Substitutions in an antibody Fv against a phage tail assembly protein

The target was a phage tail assembly protein from Methanobrevibacter sp.: MGTELEKVNAGKVTLMIHGKEREIKFGFSAWAKLEEEYNGLKNLEKLQKDVEERPFKVIPHLLFIGLLDKEGVTEENILDDYGLNDIEMITEVFNRAIYGSLPQEESSKTEVEAK

The starting Fv, with VH and VL each numbered sequentially: VH: QVQLVQSGAEVKKPGSSVKVSCKASGGTFSSSTFHWVRQAPGQGLEWIGRINLLIDITNYNQKFKGRATITADKSTSTAYMELSSLRSEDTAVYYCARAMLMLPYLPAYWGQGTLVTVSS VL: QIQLTQSPSSLSASVGDRVTITCSASSSVSDIYWYQQKPGKAPKAWIYYTNRLASGVPSRFSGSGSGTDYTLTISSLQPEDFATYYCQQFYGYTATFGGGTKVEIK

Predicted starting complex, target first:
Amino acid sequence: MGTELEKVNAGKVTLMIHGKEREIKFGFSAWAKLEEEYNGLKNLEKLQKDVEERPFKVIPHLLFIGLLDKEGVTEENILDDYGLNDIEMITEVFNRAIYGSLPQEESSKTEVEAK
Amino acid sequence: QVQLVQSGAEVKKPGSSVKVSCKASGGTFSSSTFHWVRQAPGQGLEWIGRINLLIDITNYNQKFKGRATITADKSTSTAYMELSSLRSEDTAVYYCARAMLMLPYLPAYWGQGTLVTVSS
Amino acid sequence: QIQLTQSPSSLSASVGDRVTITCSASSSVSDIYWYQQKPGKAPKAWIYYTNRLASGVPSRFSGSGSGTDYTLTISSLQPEDFATYYCQQFYGYTATFGGGTKVEIK
Repeated sequence: MGTELEKVNAGKVTLMIHGKEREIKFGFSAWAKLEEEYNGLKNLEKLQKDVEERPFKVIPHLLFIGLLDKEGVTEENILDDYGLNDIEMITEVFNRAIYGSLPQEESSKTEVEAK
Repeated sequence: QVQLVQSGAEVKKPGSSVKVSCKASGGTFSSSTFHWVRQAPGQGLEWIGRINLLIDITNYNQKFKGRATITADKSTSTAYMELSSLRSEDTAVYYCARAMLMLPYLPAYWGQGTLVTVSS
Repeated sequence: QIQLTQSPSSLSASVGDRVTITCSASSSVSDIYWYQQKPGKAPKAWIYYTNRLASGVPSRFSGSGSGTDYTLTISSLQPEDFATYYCQQFYGYTATFGGGTKVEIK
């Protein structure tokens, strides 16, 4: 389920939320919220720590920030259809959305800086 | 911050068992996944299994199912791997490696390794 | 069970060379993770999610690929890059490693 769900959505990251397939994407407003909370990506260690310390608060919060279609959805109910054993798949969905929204690291950028 | 310290080297006879410990510090132990990976002399990395402490699930490489047992003690922040019915081909360095909940499939922090030598 | 085949098993290259290591999966995978290991040391996470560099990894390293075919590239080989590189995948709650590629500096 997890791996095949990831493949089916070529370039898009989606999750079934309240019976609808909804896109998770960190666009400008979602990144602005993360910047307020985690000082942009400089505090990625803090984000990782927060997720580990309070996964059931932080993970729904982060998904909600990136959720494009929020109709009928709150941080408190976004994952109501999921169980504890879905947590790895859910964190993978979040990670795909986050890392799909960042500039990819390239050897060409490296070569320019190294010279 | 995240550190993994493993138990010391062991010499074992064929047919016996070994239990390697992995003491973790930093991070949140109870939300982590601990992987066990071995490396025979001059050989590559071989995944043994893992335990996800948040959801209390263990998974094993089929090659080791029935011989490997992965456990953890949250009160001491220590993960364990026990391998039974040892043979000479089980001689290897055994690593524990920690994956954080945010990156569950990436064992990013590794212990120093524990050499287990199985000889008659 | 997904097998990962790395190629080449070893290579020798000069400082400044562009080095490419391949990792081929027996069936399609979502992403590949890469590790660097120096003799006598534990592996280090190097690249995750196919193309994201782990913290502290020099930007001369890059990763790419999809489906069954993945690569790790060093744009200008440096003396400290002498190591063995392993790919890894995770599918169906289990992981597998490739056989490794030893990079030697000539």

Nothing here was measured in the laboratory; all structures and outcomes are computational predictions.

Round 1. VH leucine 54 was changed to tryptophan and VL leucine 53 to isoleucine. VH Leu54, in CDR-H2, had rested against target Pro55, Phe56 and Ile87, while VL Leu53, in CDR-L2, had no consistent partner. The variant ranked far lower than the starting design, which remained the current lead. It could not be placed reliably on the target, so no contacts explained the result, although tryptophan may have been too bulky for that hydrophobic patch.

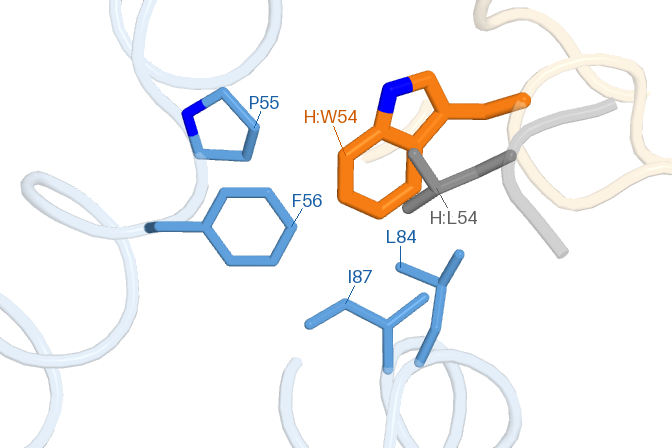
VH leucine 54 to tryptophan, with the old side chain in gray, the new one in orange, and target Pro55, Phe56, Leu84 and Ile87 in blue. Throughout, dashed lines are the polar contacts of just the one model drawn; the text goes by what most predictions agree on, which may be fewer bonds.

Round 2. Three VH substitutions were made: leucine 54 to isoleucine, proline 104 to tryptophan and tyrosine 105 to lysine. VH Leu54 had occupied the hydrophobic patch, while the two CDR-H3 residues had touched target Glu88 and Glu92, respectively. The set was predicted to strengthen binding and became the current lead. VH Trp104 lay against both glutamates and hydrogen-bonded to target Thr91 and the Glu88 backbone, VH Lys105 formed a salt bridge with Glu92, and VH Ile54 only grazed the patch. A broad ring that donates hydrogen bonds, beside a positive charge, probably suited this acidic helix, though no substitution was tested alone.

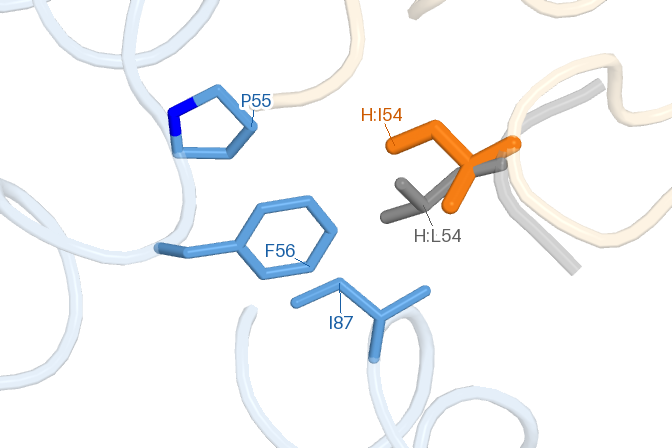
VH leucine 54 to isoleucine, beside target Pro55, Phe56 and Ile87.

Round 3. VH asparagine 52 was changed to tyrosine, and VH lysine 105 back to tyrosine. The asparagine, in CDR-H2, had hydrogen-bonded to target Glu88, and the lysine had paired with target Glu92. Together the changes were predicted to be very harmful. In a shifted pose, VH Tyr52 touched target Ile87 and Glu88 without the hydrogen bond, and VH Tyr105 offered Glu92 a hydrogen bond in place of the salt bridge. VH Trp104 also lost its bond to the target backbone, suggesting that the polar network around the glutamates had loosened.

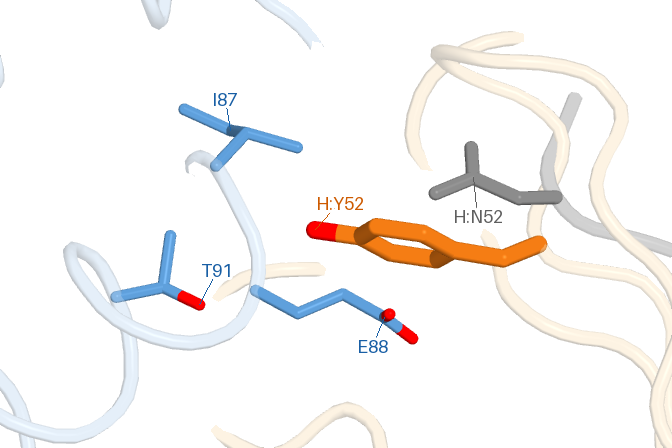
VH asparagine 52 to tyrosine, with target Ile87, Glu88 and Thr91.

Round 4. The substitutions were VL tyrosine 48 to histidine, in the framework, and VL arginine 52 to leucine, in CDR-L2. The tyrosine had brushed target Tyr99, while the arginine had leaned on that residue and hydrogen-bonded to its backbone. This design ranked lower than the current lead. Both new side chains contacted target Tyr99, but the pose moved and the backbone bond disappeared. That loss may have mattered in this setting, although the two effects could not be separated.

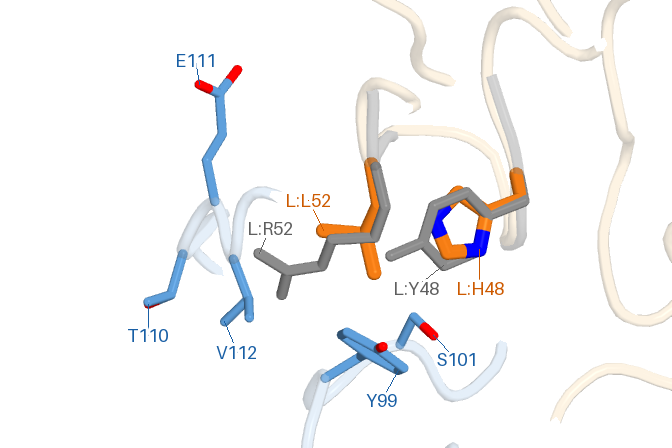
VL arginine 52 to leucine and tyrosine 48 to histidine, with the old binder overlaid on the new pose, near target Tyr99, Ser101 and Glu111.

Round 5. VH isoleucine 54 went back to leucine, VH tryptophan 104 to glycine, and VH lysine 105 back to tyrosine. The isoleucine had skimmed target Pro55 and Phe56, while the other two had engaged target Glu88, Thr91 and Glu92. The combination was predicted to weaken binding. The Fv shifted and VH Leu54 settled against target Phe56 and Ile87, but VH Gly104 hardly reached the target and VH Tyr105 held no lasting contact. Closer packing in CDR-H2 apparently could not repay what CDR-H3 gave up.

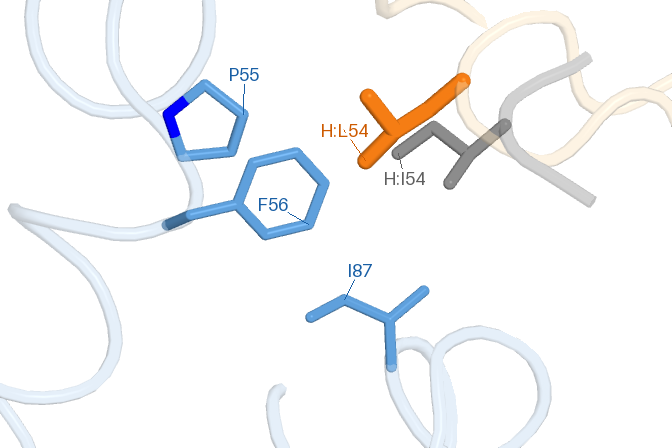
VH isoleucine 54 to leucine, beside target Pro55, Phe56 and Ile87.

Round 6. VH threonine 33, in CDR-H1, was changed to aspartate, and VL arginine 52 to lysine. The threonine had lightly touched target Glu88, and the arginine had bonded to the backbone of target Tyr99. The pair was predicted to destabilize the complex severely. VH Asp33 placed a negative charge close to Glu88, and VL Lys52 stayed against Tyr99 without the hydrogen bond. Repulsion between the carboxylates plausibly contributed to both the outcome and an accompanying shift in pose.

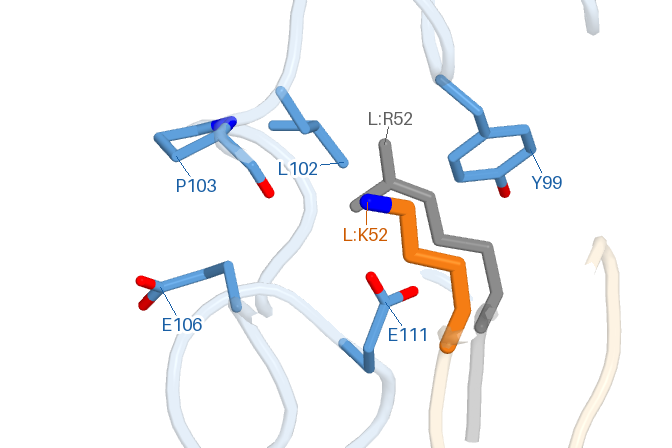
VL arginine 52 to lysine, near target Tyr99, Leu102 and Pro103.

Round 7. VH asparagine 52 to tyrosine was now combined with VL tyrosine 49 to serine. The asparagine had bonded to target Glu88, while VL Tyr49, in CDR-L2, had hydrogen-bonded to target Glu92 and Asn95 and rested on Tyr99. The variant ranked far below the current lead. No dependable binding pose emerged, so the cause remained uncertain, though removing hydrogen-bonding partners from both chains at once was a reasonable suspect.

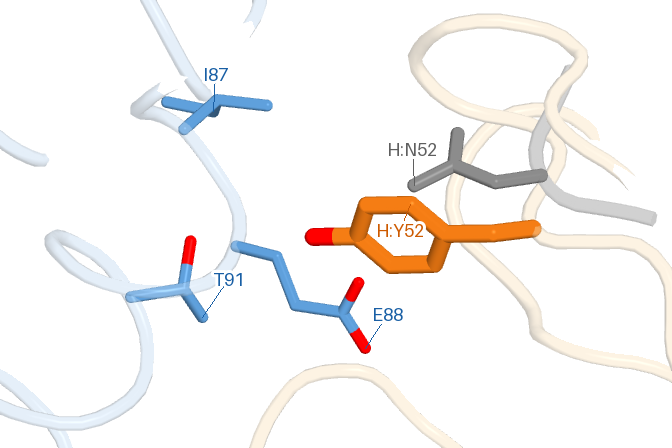
VH asparagine 52 to tyrosine, shown against target Ile87, Glu88 and Thr91.

Round 8. This round changed VH tryptophan 104 to asparagine, VL tyrosine 49 to isoleucine and VL arginine 52 to tryptophan. All three had hydrogen-bonded to the target: the first to Glu88 and Thr91, the second to Glu92 and Asn95, and the third to Tyr99. Binding was predicted to weaken greatly. In the altered pose, VL Trp52 spread across target Tyr99, Leu102 and Lys109, VL Ile49 touched Tyr99, and VH Asn104 touched Glu88. None kept those hydrogen bonds, and the added packing seemed a poor exchange.

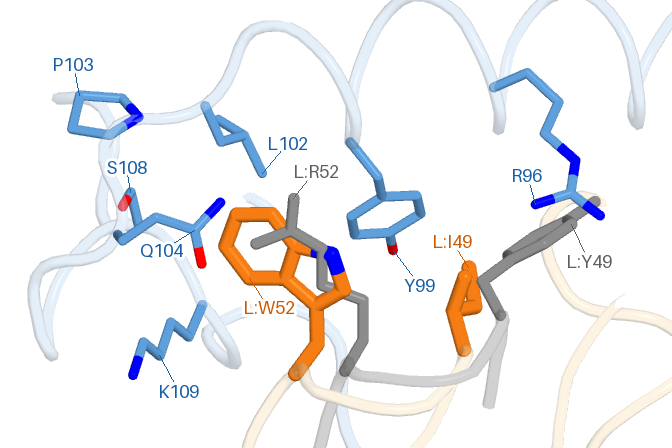
VL arginine 52 to tryptophan and tyrosine 49 to isoleucine, among target Arg96, Tyr99, Leu102 and Lys109.

Round 9. VH tryptophan 104 was returned to proline, and VL arginine 52 was changed to asparagine. The tryptophan had spanned target Glu88, Thr91 and Glu92, and the arginine had held target Tyr99. The result ranked lower than the current lead. As the pose moved, VH Pro104 and VL Asn52 kept only packing contacts, with Glu88 and Tyr99 respectively, and VH Lys105 lay less closely against target Glu92. Proline lacks the reach and hydrogen-bond donor of the indole ring, which may account for the decline.

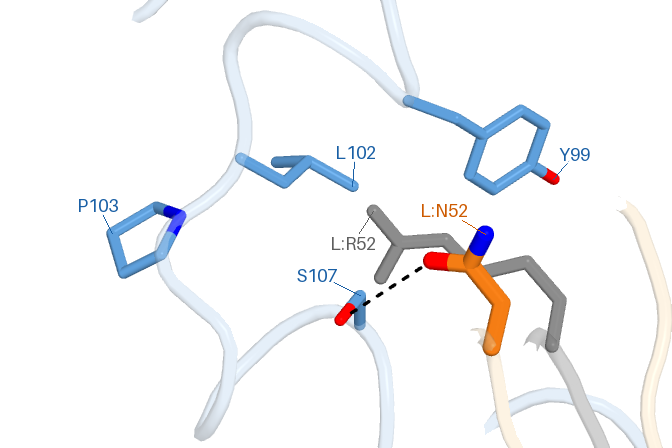
VL arginine 52 to asparagine, near target Tyr99, Leu102, Pro103 and Ser107.

Round 10. VH arginine 50 was changed to tyrosine and VH methionine 102 to phenylalanine. The arginine, in CDR-H2, had formed a salt bridge with target Glu88, while the methionine, in CDR-H3, had nestled among target Leu47, Val51 and Phe94. These substitutions were predicted to be strongly harmful. VH Tyr50 hydrogen-bonded to Glu88 and VH Phe102 extended its packing to target Gln48 and Asn95, but the pose shifted and CDR-H1 lost contacts with target Glu52. The missing charge pair, crowding by the rigid phenyl ring, or both could have been responsible.

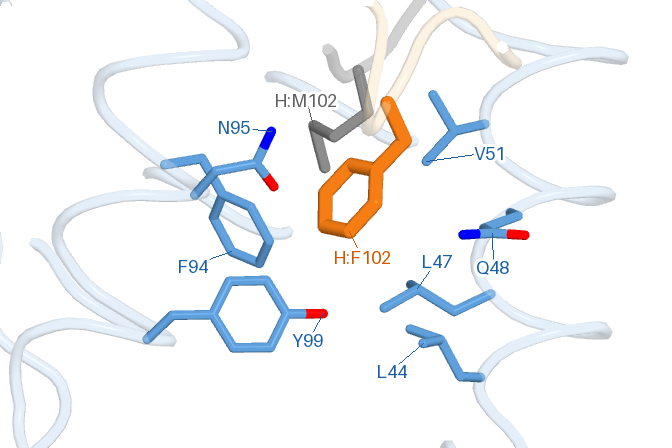
VH methionine 102 to phenylalanine, among target Leu47, Gln48, Val51, Phe94 and Asn95.

Round 11. The substitutions, both in CDR-H3, were VH methionine 100 to asparagine and VH lysine 105 to asparagine. The methionine had lain against target Glu52, and the lysine had paired with target Glu92. The design ranked much lower. VH Asn100 still touched Glu52, but VH Asn105 scarcely reached Glu92, and neighboring VH Trp104 lost its bond to target Thr91. A short, neutral amide probably could not stand in for the long, charged lysine.

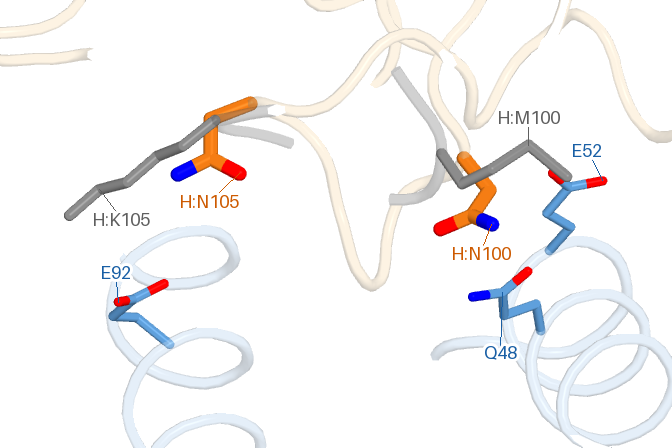
VH methionine 100 to asparagine and lysine 105 to asparagine, with target Gln48, Glu52 and Glu92.

Round 12. VH glycine 27 was changed to aspartate, VH leucine 103 to isoleucine and VL tyrosine 49 to serine. The CDR-H1 glycine had grazed target Glu52 and the CDR-H3 leucine had grazed Gln48 and Asn95, whereas the tyrosine had engaged target Glu92, Asn95 and Tyr99. The set was predicted to destabilize the complex greatly. VH Asp27 found no stable partner, VH Ile103 made only glancing contacts, and VL Ser49 merely brushed Asn95. Serine retains a hydroxyl but was probably too short to replace tyrosine, and an acid near target Glu52 may have added to the cost.

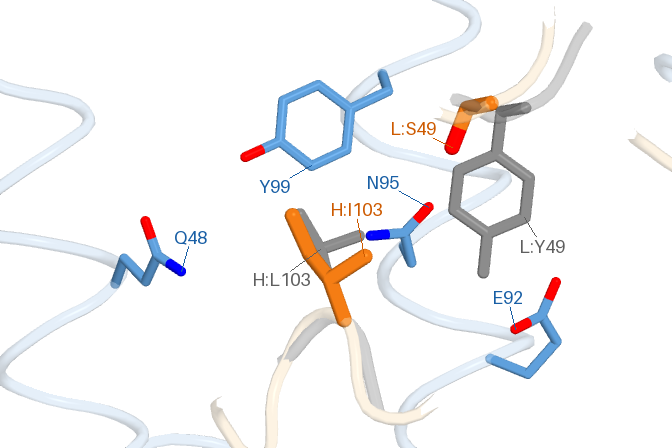
VL tyrosine 49 to serine and VH leucine 103 to isoleucine, with target Gln48, Glu92, Asn95 and Tyr99.

Round 13. VH methionine 102 was changed to leucine and VL glycine 92 to asparagine. The methionine had sat among target Leu47, Val51 and Phe94, while the glycine, in CDR-L3, had no regular contact. The pair was predicted to be helpful and joined the round 2 substitutions in the current lead. VH Leu102 kept the hydrophobic contacts and its backbone bond to target Asn95, and added target Gln48. VL Asn92 met target Thr3, and adjacent VL Tyr91 met Thr3 and Lys7. The gain could have come from leucine's compact, less flexible shape, from the CDR-L3 contacts, or from both.

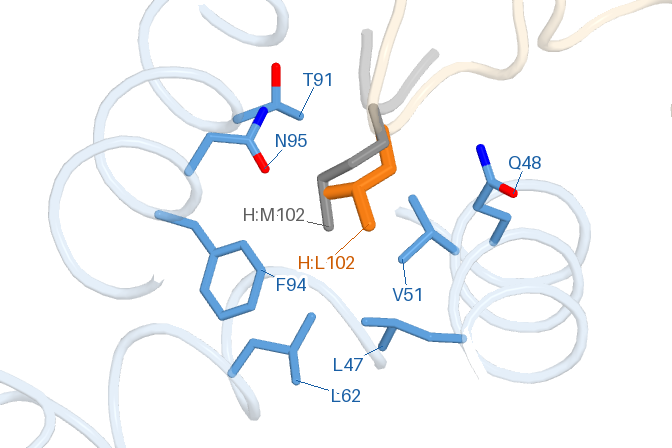
VH methionine 102 to leucine, among target Leu47, Gln48, Val51, Phe94 and Asn95.

Round 14. VH methionine 100 to serine was combined with VL arginine 52 to asparagine. In the current lead, the methionine had touched target Gln48 and Glu52, and the arginine had rested on target Tyr99 and Leu102. The variant ranked higher, and both substitutions were carried forward. VH Ser100 hydrogen-bonded to Gln48, and VL Asn52 stayed against Tyr99. The pose shifted, bringing VH Leu101, Leu102 and Leu103 against target Glu52, Thr91 and Gln48, respectively, so the small serine may have let CDR-H3 seat more closely. Unlike in round 9, the arginine had already lost its bond to the target backbone, perhaps making it cheaper to replace.

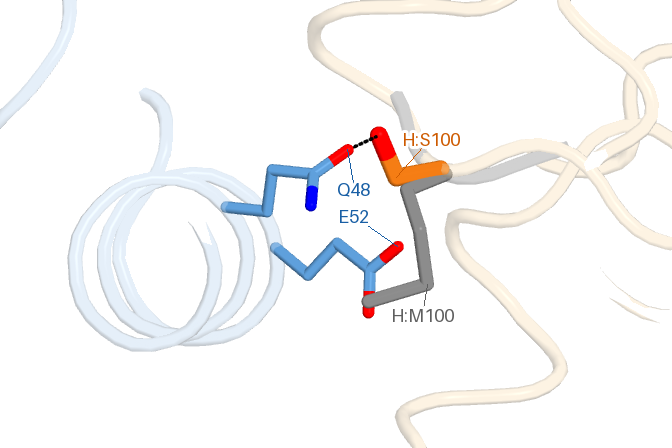
VH methionine 100 to serine, beside target Gln48 and Glu52.

Round 15. Three VL substitutions were made: aspartate 31 to leucine, asparagine 52 to glycine and tyrosine 93 to histidine. The CDR-L1 aspartate had sat near the like charge of target Glu92 while forming a salt bridge with target Arg96; the asparagine had touched target Tyr99, and the CDR-L3 tyrosine had skimmed target Glu88. The changes were predicted to weaken binding. In a shifted pose, VL Leu31 only brushed Glu92 and Tyr99, and the other two made no sustained contact. Any relief from repulsion was apparently outweighed by the lost salt bridge and packing.

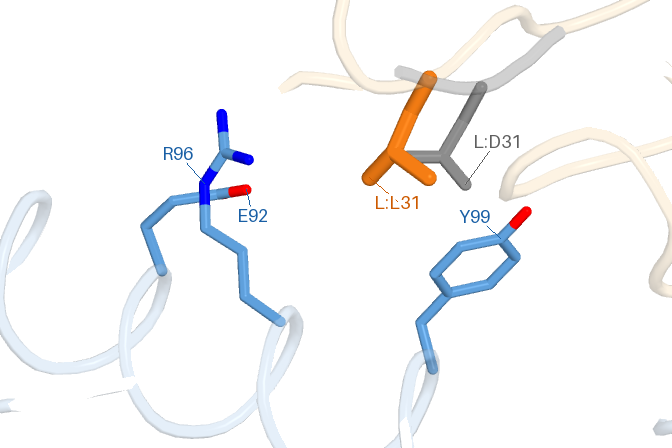
VL aspartate 31 to leucine, near target Glu92, Arg96 and Tyr99.

Round 16. In VH, serine 31 was changed to threonine, serine 100 to proline and leucine 103 to proline. The first, in CDR-H1, had bonded to the backbone of target Glu52, the second had bonded to target Gln48, and the third had lain against target Leu44 and Gln48. This design ranked far lower than the current lead. VH Thr31 kept its bond, but VH Pro100 touched Glu52 instead of bonding to Gln48, and VH Pro103 made only faint contacts. The pose moved, and the backbones of VH Thr28 and Leu101 lost their bonds to Glu52. Because proline restricts the backbone, the pair may have distorted CDR-H3.

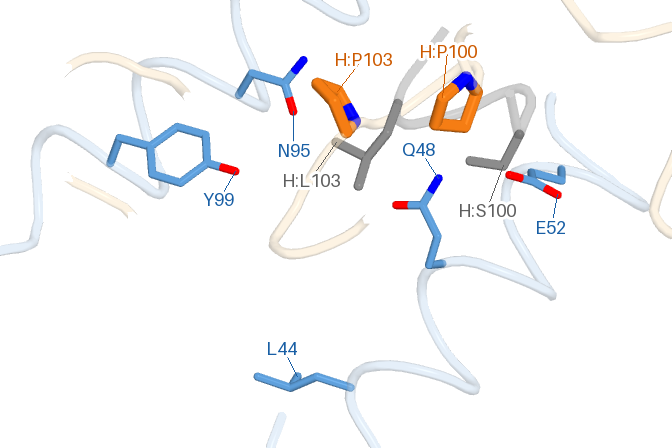
VH leucine 103 to proline and serine 100 to proline, with target Leu44, Gln48, Glu52, Asn95 and Tyr99.

The best design overall came from round 14 and ranked far higher than the start, with a confidently predicted interface. It carried VH Ile54, Ser100, Leu102, Trp104 and Lys105, together with VL Asn52 and Asn92.

Its sequence: VH: QVQLVQSGAEVKKPGSSVKVSCKASGGTFSSSTFHWVRQAPGQGLEWIGRINLIIDITNYNQKFKGRATITADKSTSTAYMELSSLRSEDTAVYYCARASLLLWKLPAYWGQGTLVTVSS VL: QIQLTQSPSSLSASVGDRVTITCSASSSVSDIYWYQQKPGKAPKAWIYYTNNLASGVPSRFSGSGSGTDYTLTISSLQPEDFATYYCQQFYNYTATFGGGTKVEIK

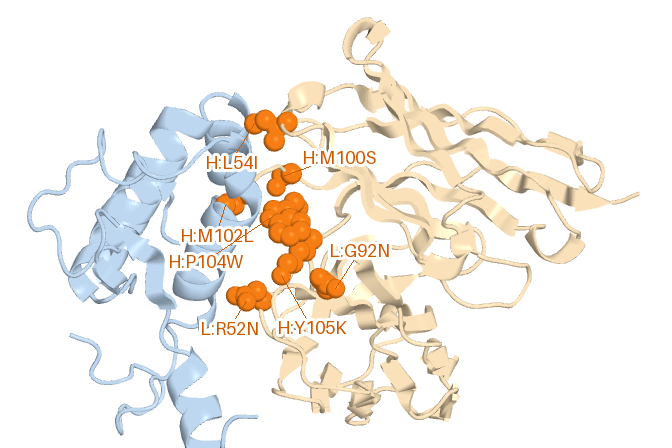
The whole final complex, with the target in pale blue, the binder in pale orange, and side chains that differ from the start as orange spheres.

For this target, the predictions favored a CDR-H3 that served both a hydrophobic surface and an acidic helix. Aliphatic VH Leu101, Leu102 and Leu103 covered target Leu44, Leu47, Val51, Pro55 and Phe94, while VH Ile54 and Ile55 in CDR-H2 extended the cover to target Leu84 and Ile87. Small, polar VH Ser100 met target Gln48, and VH Thr28, Ser31 and Arg98 held target Glu52. Around target Glu88, Thr91 and Glu92, the preference was for positive charges at VH 50 and 105 and hydrogen-bond donors at VH Asn52 and Trp104. VL Tyr49 linked target Glu92, Asn95 and Tyr99, and acidic VL Asp31 paired with target Arg96.

The predictions disfavored designs with bulky aromatics at VH 50, 52, 54 or 102, added acids near the target's glutamates, or prolines at VH 100 and 103. The same held for smaller residues at VH 104 or VL 49 and neutral ones at VH 105. Because every round changed several residues, these preferences remained inferences from combinations.